Interviewer: A threonine at the end of a helix, just before a glycine-led loop, marks this site on a bacterial plasmid stabilization protein. The binder is a nanobody.

The target sequence is: MDKVAKALKKFSAGEQSKIKKLLIRLKTGVLKDLDLKKLKGYDDIFRVRKGKIRILYKVNENNEIYILAIERRSDNIYNLK

The starting nanobody is: EVQLVESGGGVVQPGGSLRLSCAASGFTFSRYFMYWYRQAAGIERELIATISPNGYTYYVDSVKGRFTISRDNSENTMYLQMNSLRAEDTGLYYCARAEINSPDPDYWGQGTLVTVSS

Predicted structure:
Amino acid sequence: MDKVAKALKKFSAGEQSKIKKLLIRLKTGVLKDLDLKKLKGYDDIFRVRKGKIRILYKVNENNEIYILAIERRSDNIYNLK
Amino acid sequence: EVQLVESGGGVVQPGGSLRLSCAASGFTFSRYFMYWYRQAAGIERELIATISPNGYTYYVDSVKGRFTISRDNSENTMYLQMNSLRAEDTGLYYCARAEINSPDPDYWGQGTLVTVSS
């Protein structure tokens, strides 16, 4: 949660609103028309894109979603540890 | 084999209530996103509510505040409590299942008919 809150601060209010709506869609399974892909080299990490915004997230054994990163496309988005 | 069986549909007056059930079998119910869709005559099915494996819910605006989706993982059953029913809620109601991160359901029930008329 702190990581998500920090990531949002670098975005405008309009971008923050779009990101929050996208996060709700991910958590509730409303995925129609979203650009979703599994991240290469990982079994349980995915990314979703919408416009300039890219979100990386993990799905655990219980199908719970954890947000790993929220970035613009030009950012260093694939620096996962 | 995966099966989804809806029940609880019927005829009700405007303002009335119904509770729909979706009995699931042939898969590990607790691991799947579950969905309610409805279809009025002559139109395509429309999503009305979702529930995640861990209980997060979503509703389209037309049913928000009137409908409640829930699940009982120990009974492999999903429910839709429909209150304050309106004529425009008339239609076939389908339950559906989707894999995590899948934009489209992969299995559907047969549908249960809800008719709201005075």

How do they meet?

Designer: All structures and binding effects here are computed predictions, not experimental findings. Numbering is sequential along each chain, with no antibody scheme. That threonine, target Thr28, lies in a stretch from Lys27 to Val30 held by binder Phe33, Tyr35, Leu47, Thr50 and Tyr58. CDR3 covers a largely hydrophobic patch including target Phe46, Tyr57 and Val59.

Interviewer: In CDR1, Tyr35 rests on target Gly29 and hydrogen-bonds to its backbone. Is Tyr35Phe a gain-of-affinity mutation?

Designer: No, predicted affinity is about the same, and tyrosine stays. Phenylalanine still covers Gly29, suggesting that the hydroxyl adds little.

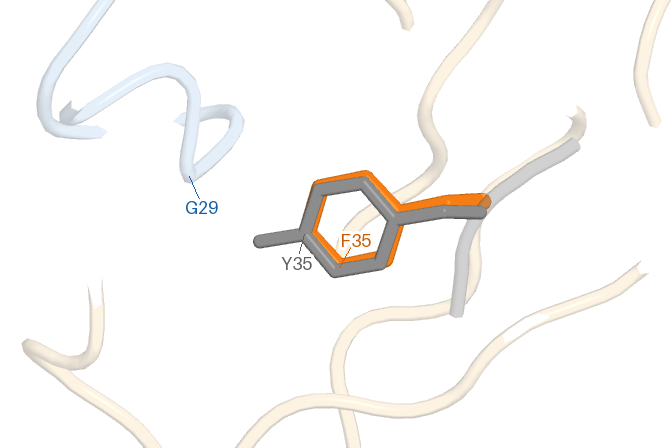
Tyr35Phe beside target Gly29, with the old side chain gray, the new one orange and target residues blue. Throughout, dashed lines are the polar contacts of just the one model drawn; the text counts only contacts that most of the models share.

Interviewer: In CDR2, Thr50 hydrogen-bonds to the backbone of target Thr28. How does Thr50Ala look for binding?

Designer: Very promising: predicted binding improves greatly, making this the current lead. Alanine only grazes target Thr28 and Val30, but binder Tyr58 gains contact with target Arg25, and binder Asn101 with target Leu36. A smaller side chain may let the surfaces settle together.

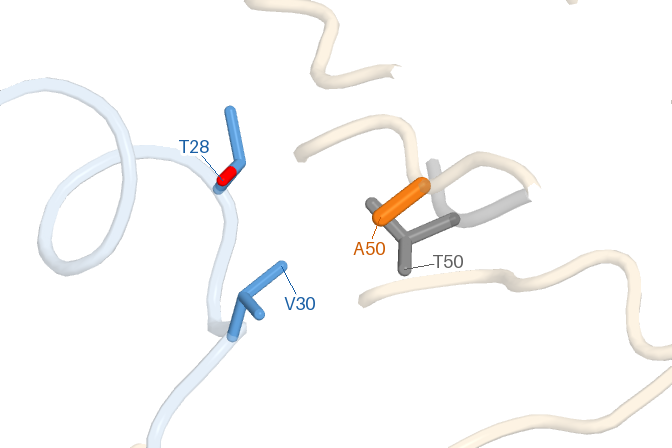
Thr50Ala beside target Thr28 and Val30.

Interviewer: Ser52 in CDR2 just brushes target Lys27 and Thr28. Would Ser52Gly bind better or worse than the current lead?

Designer: Worse; predicted binding drops. Glycine makes the same faint contacts, so they don't explain the loss.

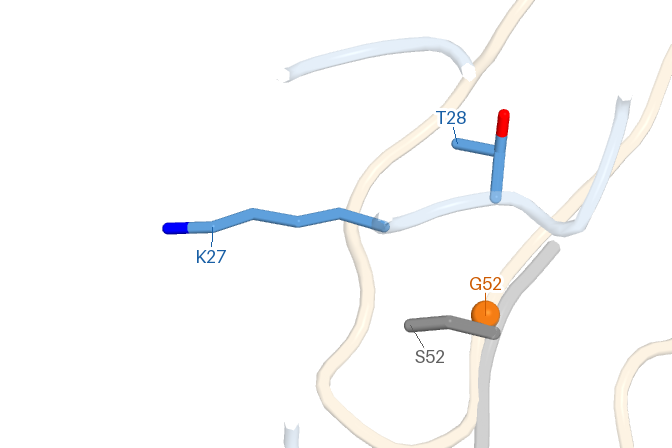
Ser52Gly beside target Lys27 and Thr28.

Interviewer: Binder Tyr58 lies against target Arg25, Thr28 and Val30, and CDR3's Ile100 against target Val59, Asn63 and Ile65. Is binding impaired by Tyr58Leu with Ile100Asp?

Designer: Yes, severely in the prediction, which finds no reliable binding arrangement. Losing a broad ring or putting charge against hydrophobic residues could each hurt, but this trial can't separate them.

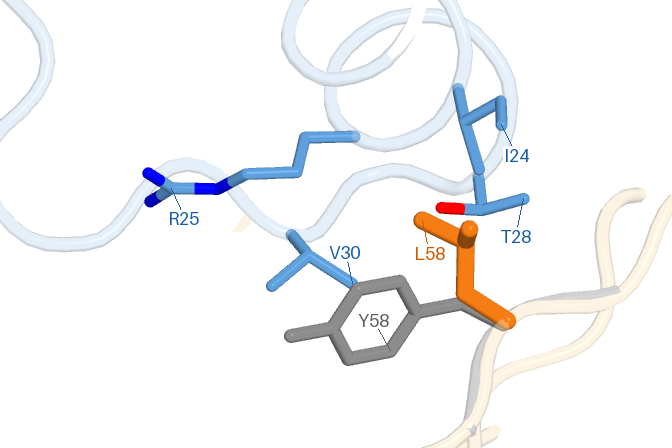
Tyr58Leu, overlaid on the earlier design's pose, with target Ile24, Arg25, Thr28 and Val30.

Interviewer: Binder Ala50 grazes target Thr28 and Val30, while Ile100 meets target Val59, Asn63 and Ile65. True or false: with Ala50Thr and Ile100Arg, binding falls short of the current lead.

Designer: True, it's predicted to bind far less well. Threonine regains its hydrogen bond, and arginine bonds to the target backbone at Val59 and Asn60 but leaves Ile65. Contacts with target Arg25, Leu36 and Glu61 also go. The added bonds apparently don't compensate.

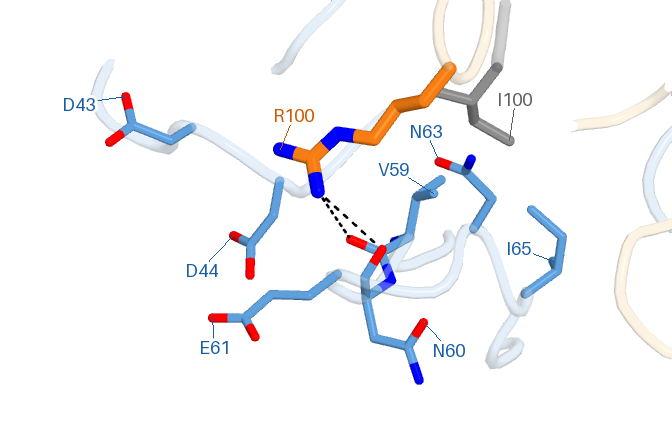
Ile100Arg among target residues including Val59, Asn60, Asn63 and Ile65.

Interviewer: Asn101 in CDR3 nestles against target Leu36, Phe46 and Tyr57, hydrogen-bonding to the last. Is the Asn101Tyr version a better binder than the current lead?

Designer: No, it's predicted to be poorer. Tyrosine trades those contacts for target Val59, and binder Ile100 loses target Ile65. The ring is probably too large for asparagine's niche.

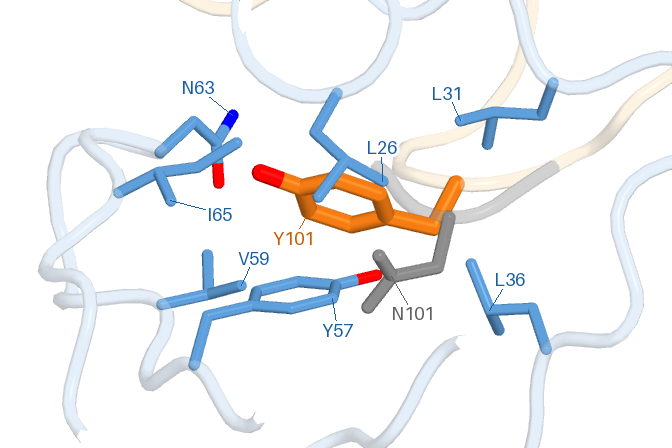
Asn101Tyr among target residues including Leu36, Tyr57 and Val59.

Interviewer: Arg31 in CDR1 hydrogen-bonds to the backbone of target Glu61, and through its own backbone to target Asn63. Does Arg31Lys gain affinity?

Designer: No, computed affinity is essentially unchanged, so arginine stays. Lysine keeps only the Asn63 bond, suggesting that the Glu61 bond is dispensable.

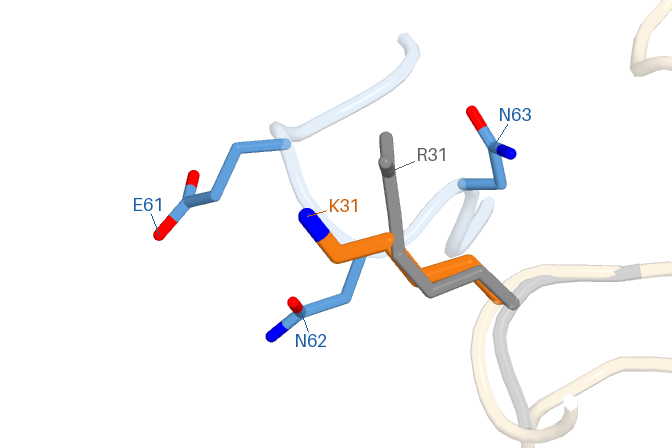
Arg31Lys beside target Glu61, Asn62 and Asn63.

Interviewer: Binder Asn101 sits against target Leu36, Phe46 and Tyr57, and Pro103, also in CDR3, touches target Leu31. How does Asn101Met with Pro103Phe look?

Designer: Poor; modelled binding deteriorates sharply. Methionine meets target Asp44, Phe46 and Val59, without the Tyr57 bond. Phenylalanine spreads over target Gly29, Leu31, Val59 and Ile65, while binder Tyr35 and Ile100 lose packing there. Together, the larger residues seem to displace their neighbours.

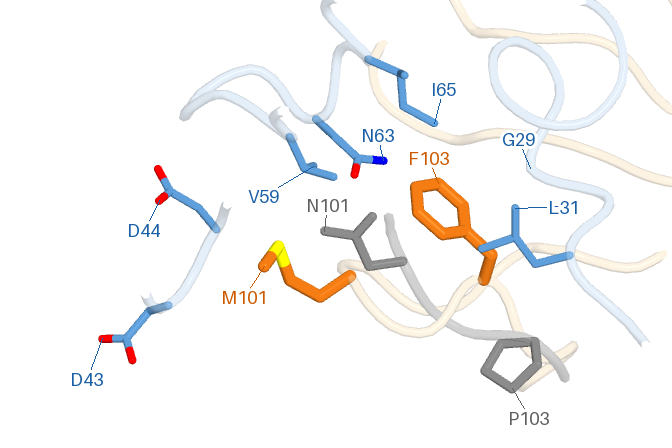
Asn101Met and Pro103Phe, with the old binder overlaid on the new pose, near target Gly29, Leu31, Asp44, Val59 and Ile65.

Interviewer: Binder Tyr35 contacts target Gly29, and CDR2's Asn54 touches target Glu64. If I order Tyr35Phe with Asn54Arg, should I expect better or worse binding?

Designer: Worse; predicted binding drops, although phenylalanine still covers Gly29 and arginine forms a salt bridge with Glu64. Tyr35Phe alone is neutral in the starting design, so suspicion falls on arginine, whose charge pairing may not repay the cost of shedding water.

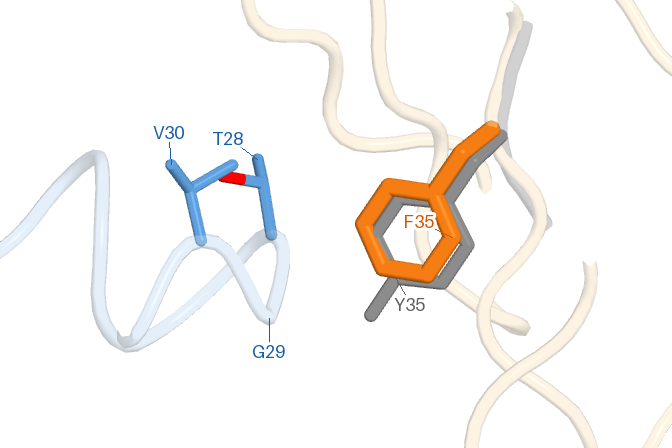
Tyr35Phe beside target Thr28, Gly29 and Val30.

Interviewer: Binder Pro103 leans on target Leu31. Is binding impaired by Pro103Gln?

Designer: No, it's predicted to be preserved, though proline stays. Glutamine keeps the contact and hydrogen-bonds to the target backbone at Leu31 and Leu34, perhaps merely replacing bonds to water.

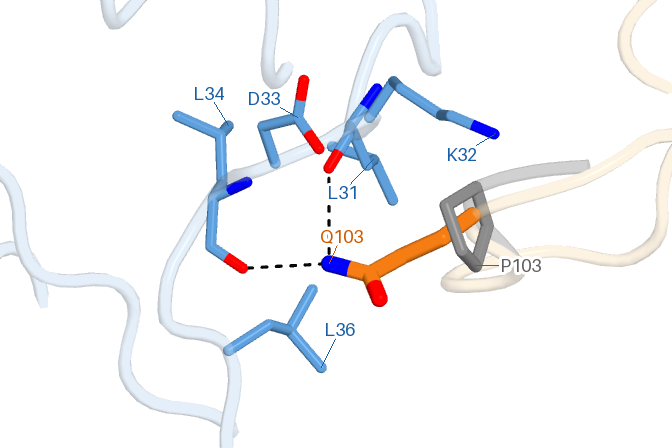
Pro103Gln near target Leu31, Lys32, Asp33 and Leu34.

Interviewer: Back to binder Ile100, against target Val59, Asn63 and Ile65. True or false: Ile100His binds less well than the current lead.

Designer: True, according to the prediction. Histidine keeps Val59 and Ile65 and hydrogen-bonds to target Tyr57, but leaves Asn63, while binder Asn101 loses target Leu36. A polar ring may suit this patch less than a branched hydrocarbon does.

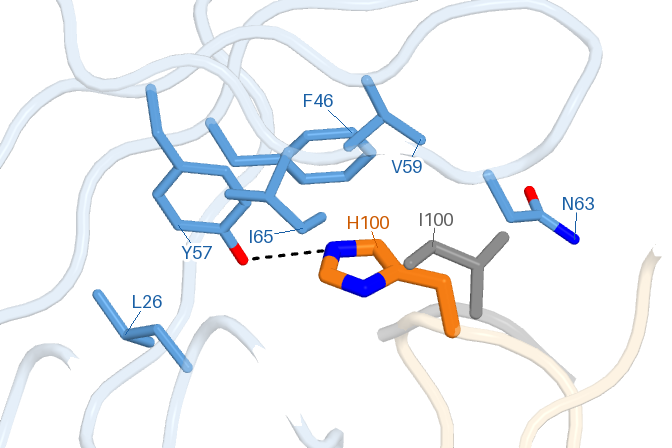
Ile100His near target Tyr57, Val59, Asn63 and Ile65.

Interviewer: Binder Ser52 skims target Lys27 and Thr28, and Asn101 engages target Leu36, Phe46 and Tyr57. Does Ser52Leu with Asn101His make a better binder?

Designer: No, a far poorer one is predicted, with no dependable pose to read contacts from. Both residues grow, so crowding is plausible at either position.

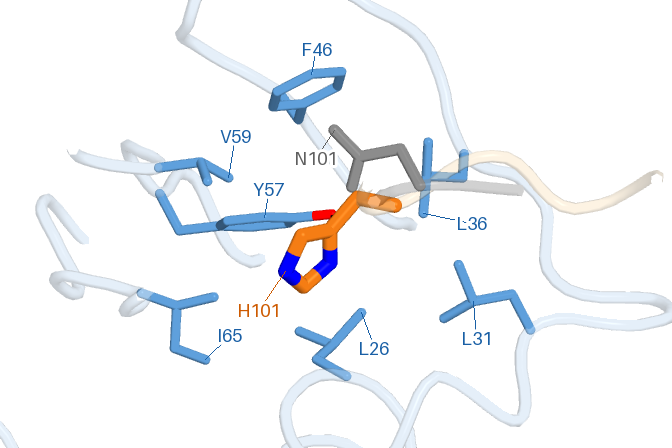
Asn101His with target residues including Leu36, Phe46 and Tyr57.

Interviewer: Binder Arg31 bonds to target Glu61 and Asn63, while CDR2's Thr57 hardly reaches target Ile24 and Thr28. Is Arg31Ser with Thr57Asn a gain in affinity?

Designer: No, it greatly reduces predicted affinity. Serine keeps only the Asn63 bond, asparagine remains peripheral, and binder Asn101 loses target Leu36. These small shifts don't readily explain so large a drop.

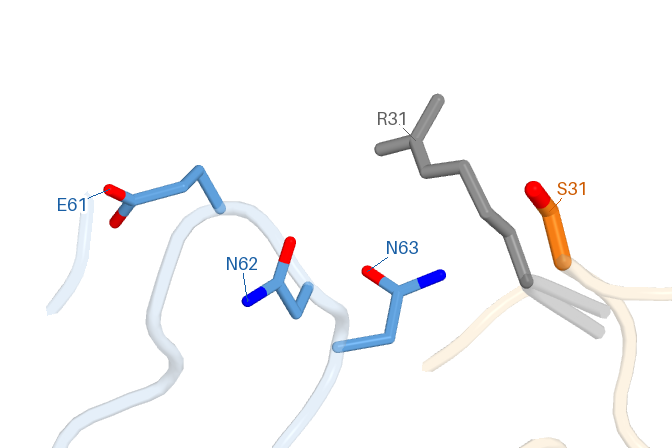
Arg31Ser beside target Glu61, Asn62 and Asn63.

Interviewer: How does Ile100Val look, given that the binder's isoleucine touches target Val59, Asn63 and Ile65?

Designer: Promising: predicted binding improves, and this becomes the current lead, retaining Ala50. Valine keeps Val59 and Asn63 but gives up Ile65, and binder Arg31 loses its bond to target Glu61. Fewer contacts don't explain a gain, though a compact hydrophobic residue may fit more easily.

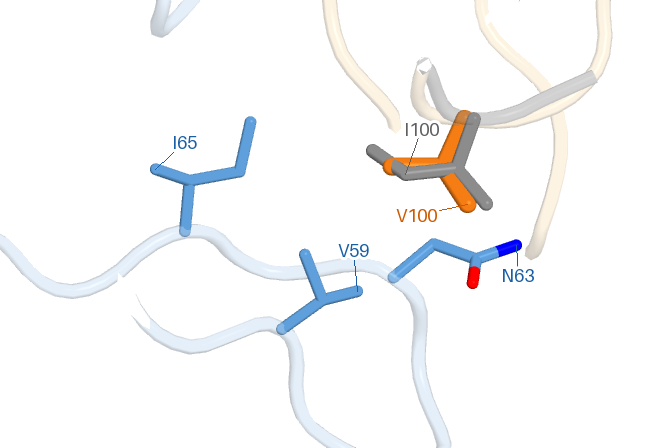
Ile100Val beside target Val59, Asn63 and Ile65.

Interviewer: Binder Ala50 still only grazes target Thr28 and Val30. Does Ala50Thr alone bind better or worse than the current lead?

Designer: Worse; expected binding drops even though the hydrogen bond to Thr28's backbone returns. That supports the idea that small size matters more here than the bond.

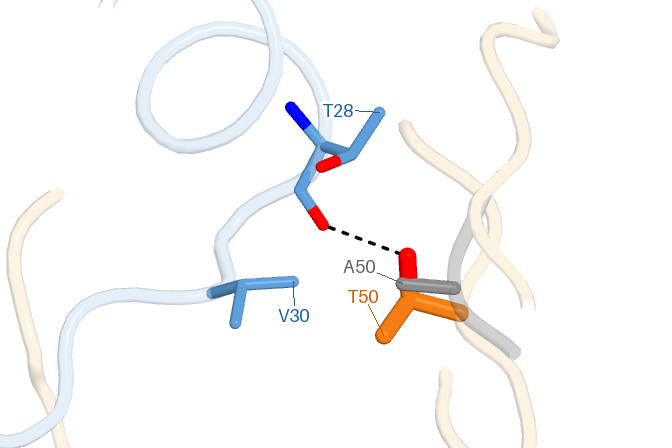
Ala50Thr beside target Thr28 and Val30.

Interviewer: Binder Arg31 now has just its backbone bond to target Asn63. Is binding impaired by Arg31Lys in this setting?

Designer: No, modelled binding is preserved, and arginine again stays. Lysine keeps that bond, which needs no particular side chain, and adds contact with target Asn62.

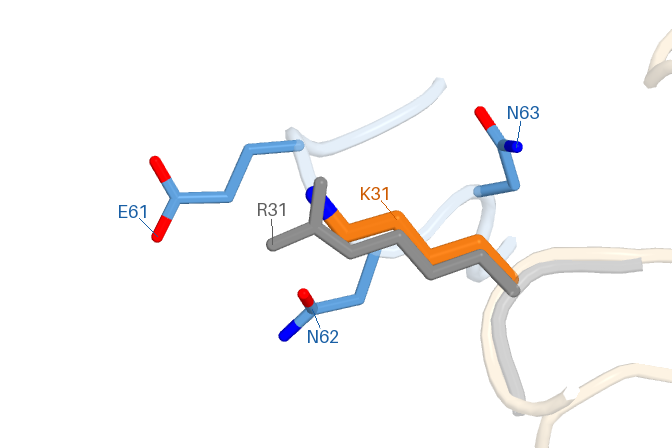
Arg31Lys near target Glu61, Asn62 and Asn63.

Interviewer: In CDR2, Pro53 rests on target Asn63 and Tyr56 on target Lys27. True or false: Pro53Glu with Tyr56Phe no longer matches the current lead.

Designer: True, predicted binding is much weaker. Both contacts persist, but binder Asn54 loses target Glu64. Glutamate might loosen the loop or repel Glu64, though the missing hydroxyl could also matter.

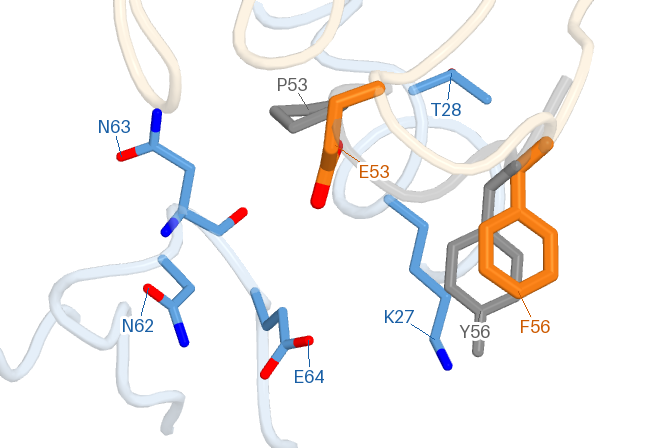
Pro53Glu and Tyr56Phe near target Lys27, Asn63 and Glu64.

Interviewer: Binder Ser52 brushes target Lys27 and Thr28, and Asn54 touches target Glu64. Is the version with Ser52Gly and Asn54Gln a better binder than the current lead?

Designer: Yes, it's predicted to be better, and both mutations are kept. Glycine's contacts remain faint, while glutamine lies against target Glu64 and Ile65 and hydrogen-bonds to Ile65's backbone. Target Lys27 gains packing from binder Phe33 and a hydrogen bond from binder Tyr56, and binder Arg31 reaches target Asn62. Since Ser52Gly alone hurts an earlier lead, glutamine's longer reach may drive the gain, or the two may cooperate.

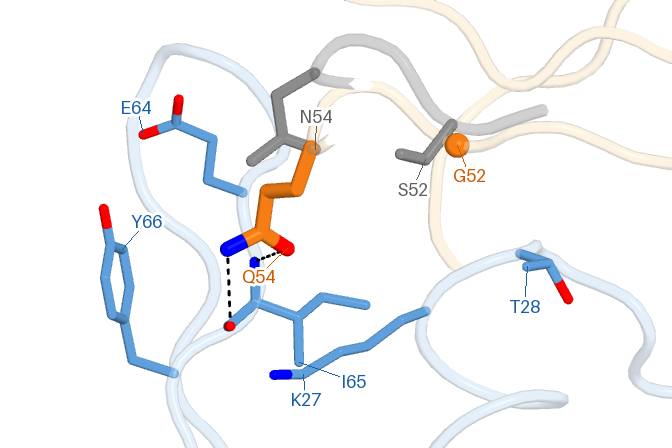
Asn54Gln and Ser52Gly near target Lys27, Thr28, Glu64 and Ile65.

Interviewer: Which design is best overall?

Designer: The one carrying Thr50Ala, Ser52Gly, Asn54Gln and Ile100Val. It's predicted to bind far better than the start, with a confidently modelled interface.

Its sequence is: EVQLVESGGGVVQPGGSLRLSCAASGFTFSRYFMYWYRQAAGIERELIAAIGPQGYTYYVDSVKGRFTISRDNSENTMYLQMNSLRAEDTGLYYCARAEVNSPDPDYWGQGTLVTVSS

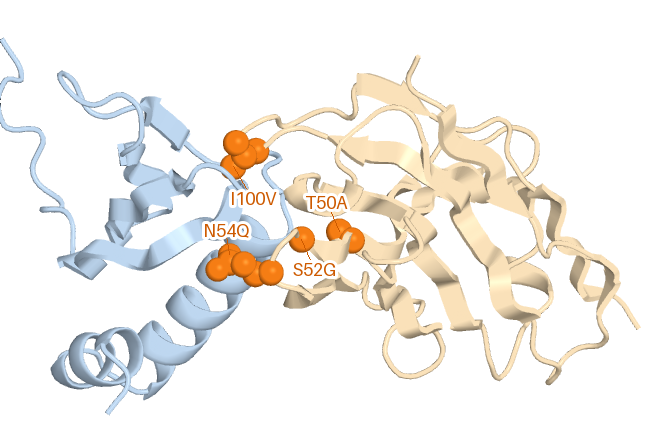
The final complex, with the target pale blue, the binder pale orange and side chains that differ from the start as orange spheres.

Interviewer: So what does this target want from a binder?

Designer: The predictions favor aromatic cover for the target's helix end and loop, supplied by binder Phe33, Tyr35, Tyr56 and Tyr58, with Leu47 alongside and a small alanine at 50. In CDR3, they favor compact, hydrophobic valine at 100 against target Val59, and asparagine at 101 bonding to target Tyr57. In CDR2, they favor glutamine at 54 reaching the target backbone, paired with glycine at 52 and with Pro53 retained. The binder tolerates lysine at 31, phenylalanine at 35 and glutamine at 103.

They disfavor histidine at 100 and tyrosine at 101. Charge at 53, 54 or 100 and other large residues at 101 also look risky, though that evidence comes only from paired mutations. Above all, they favor side chains that fit without disturbing their neighbours, since an extra hydrogen bond or salt bridge often brings no predicted gain.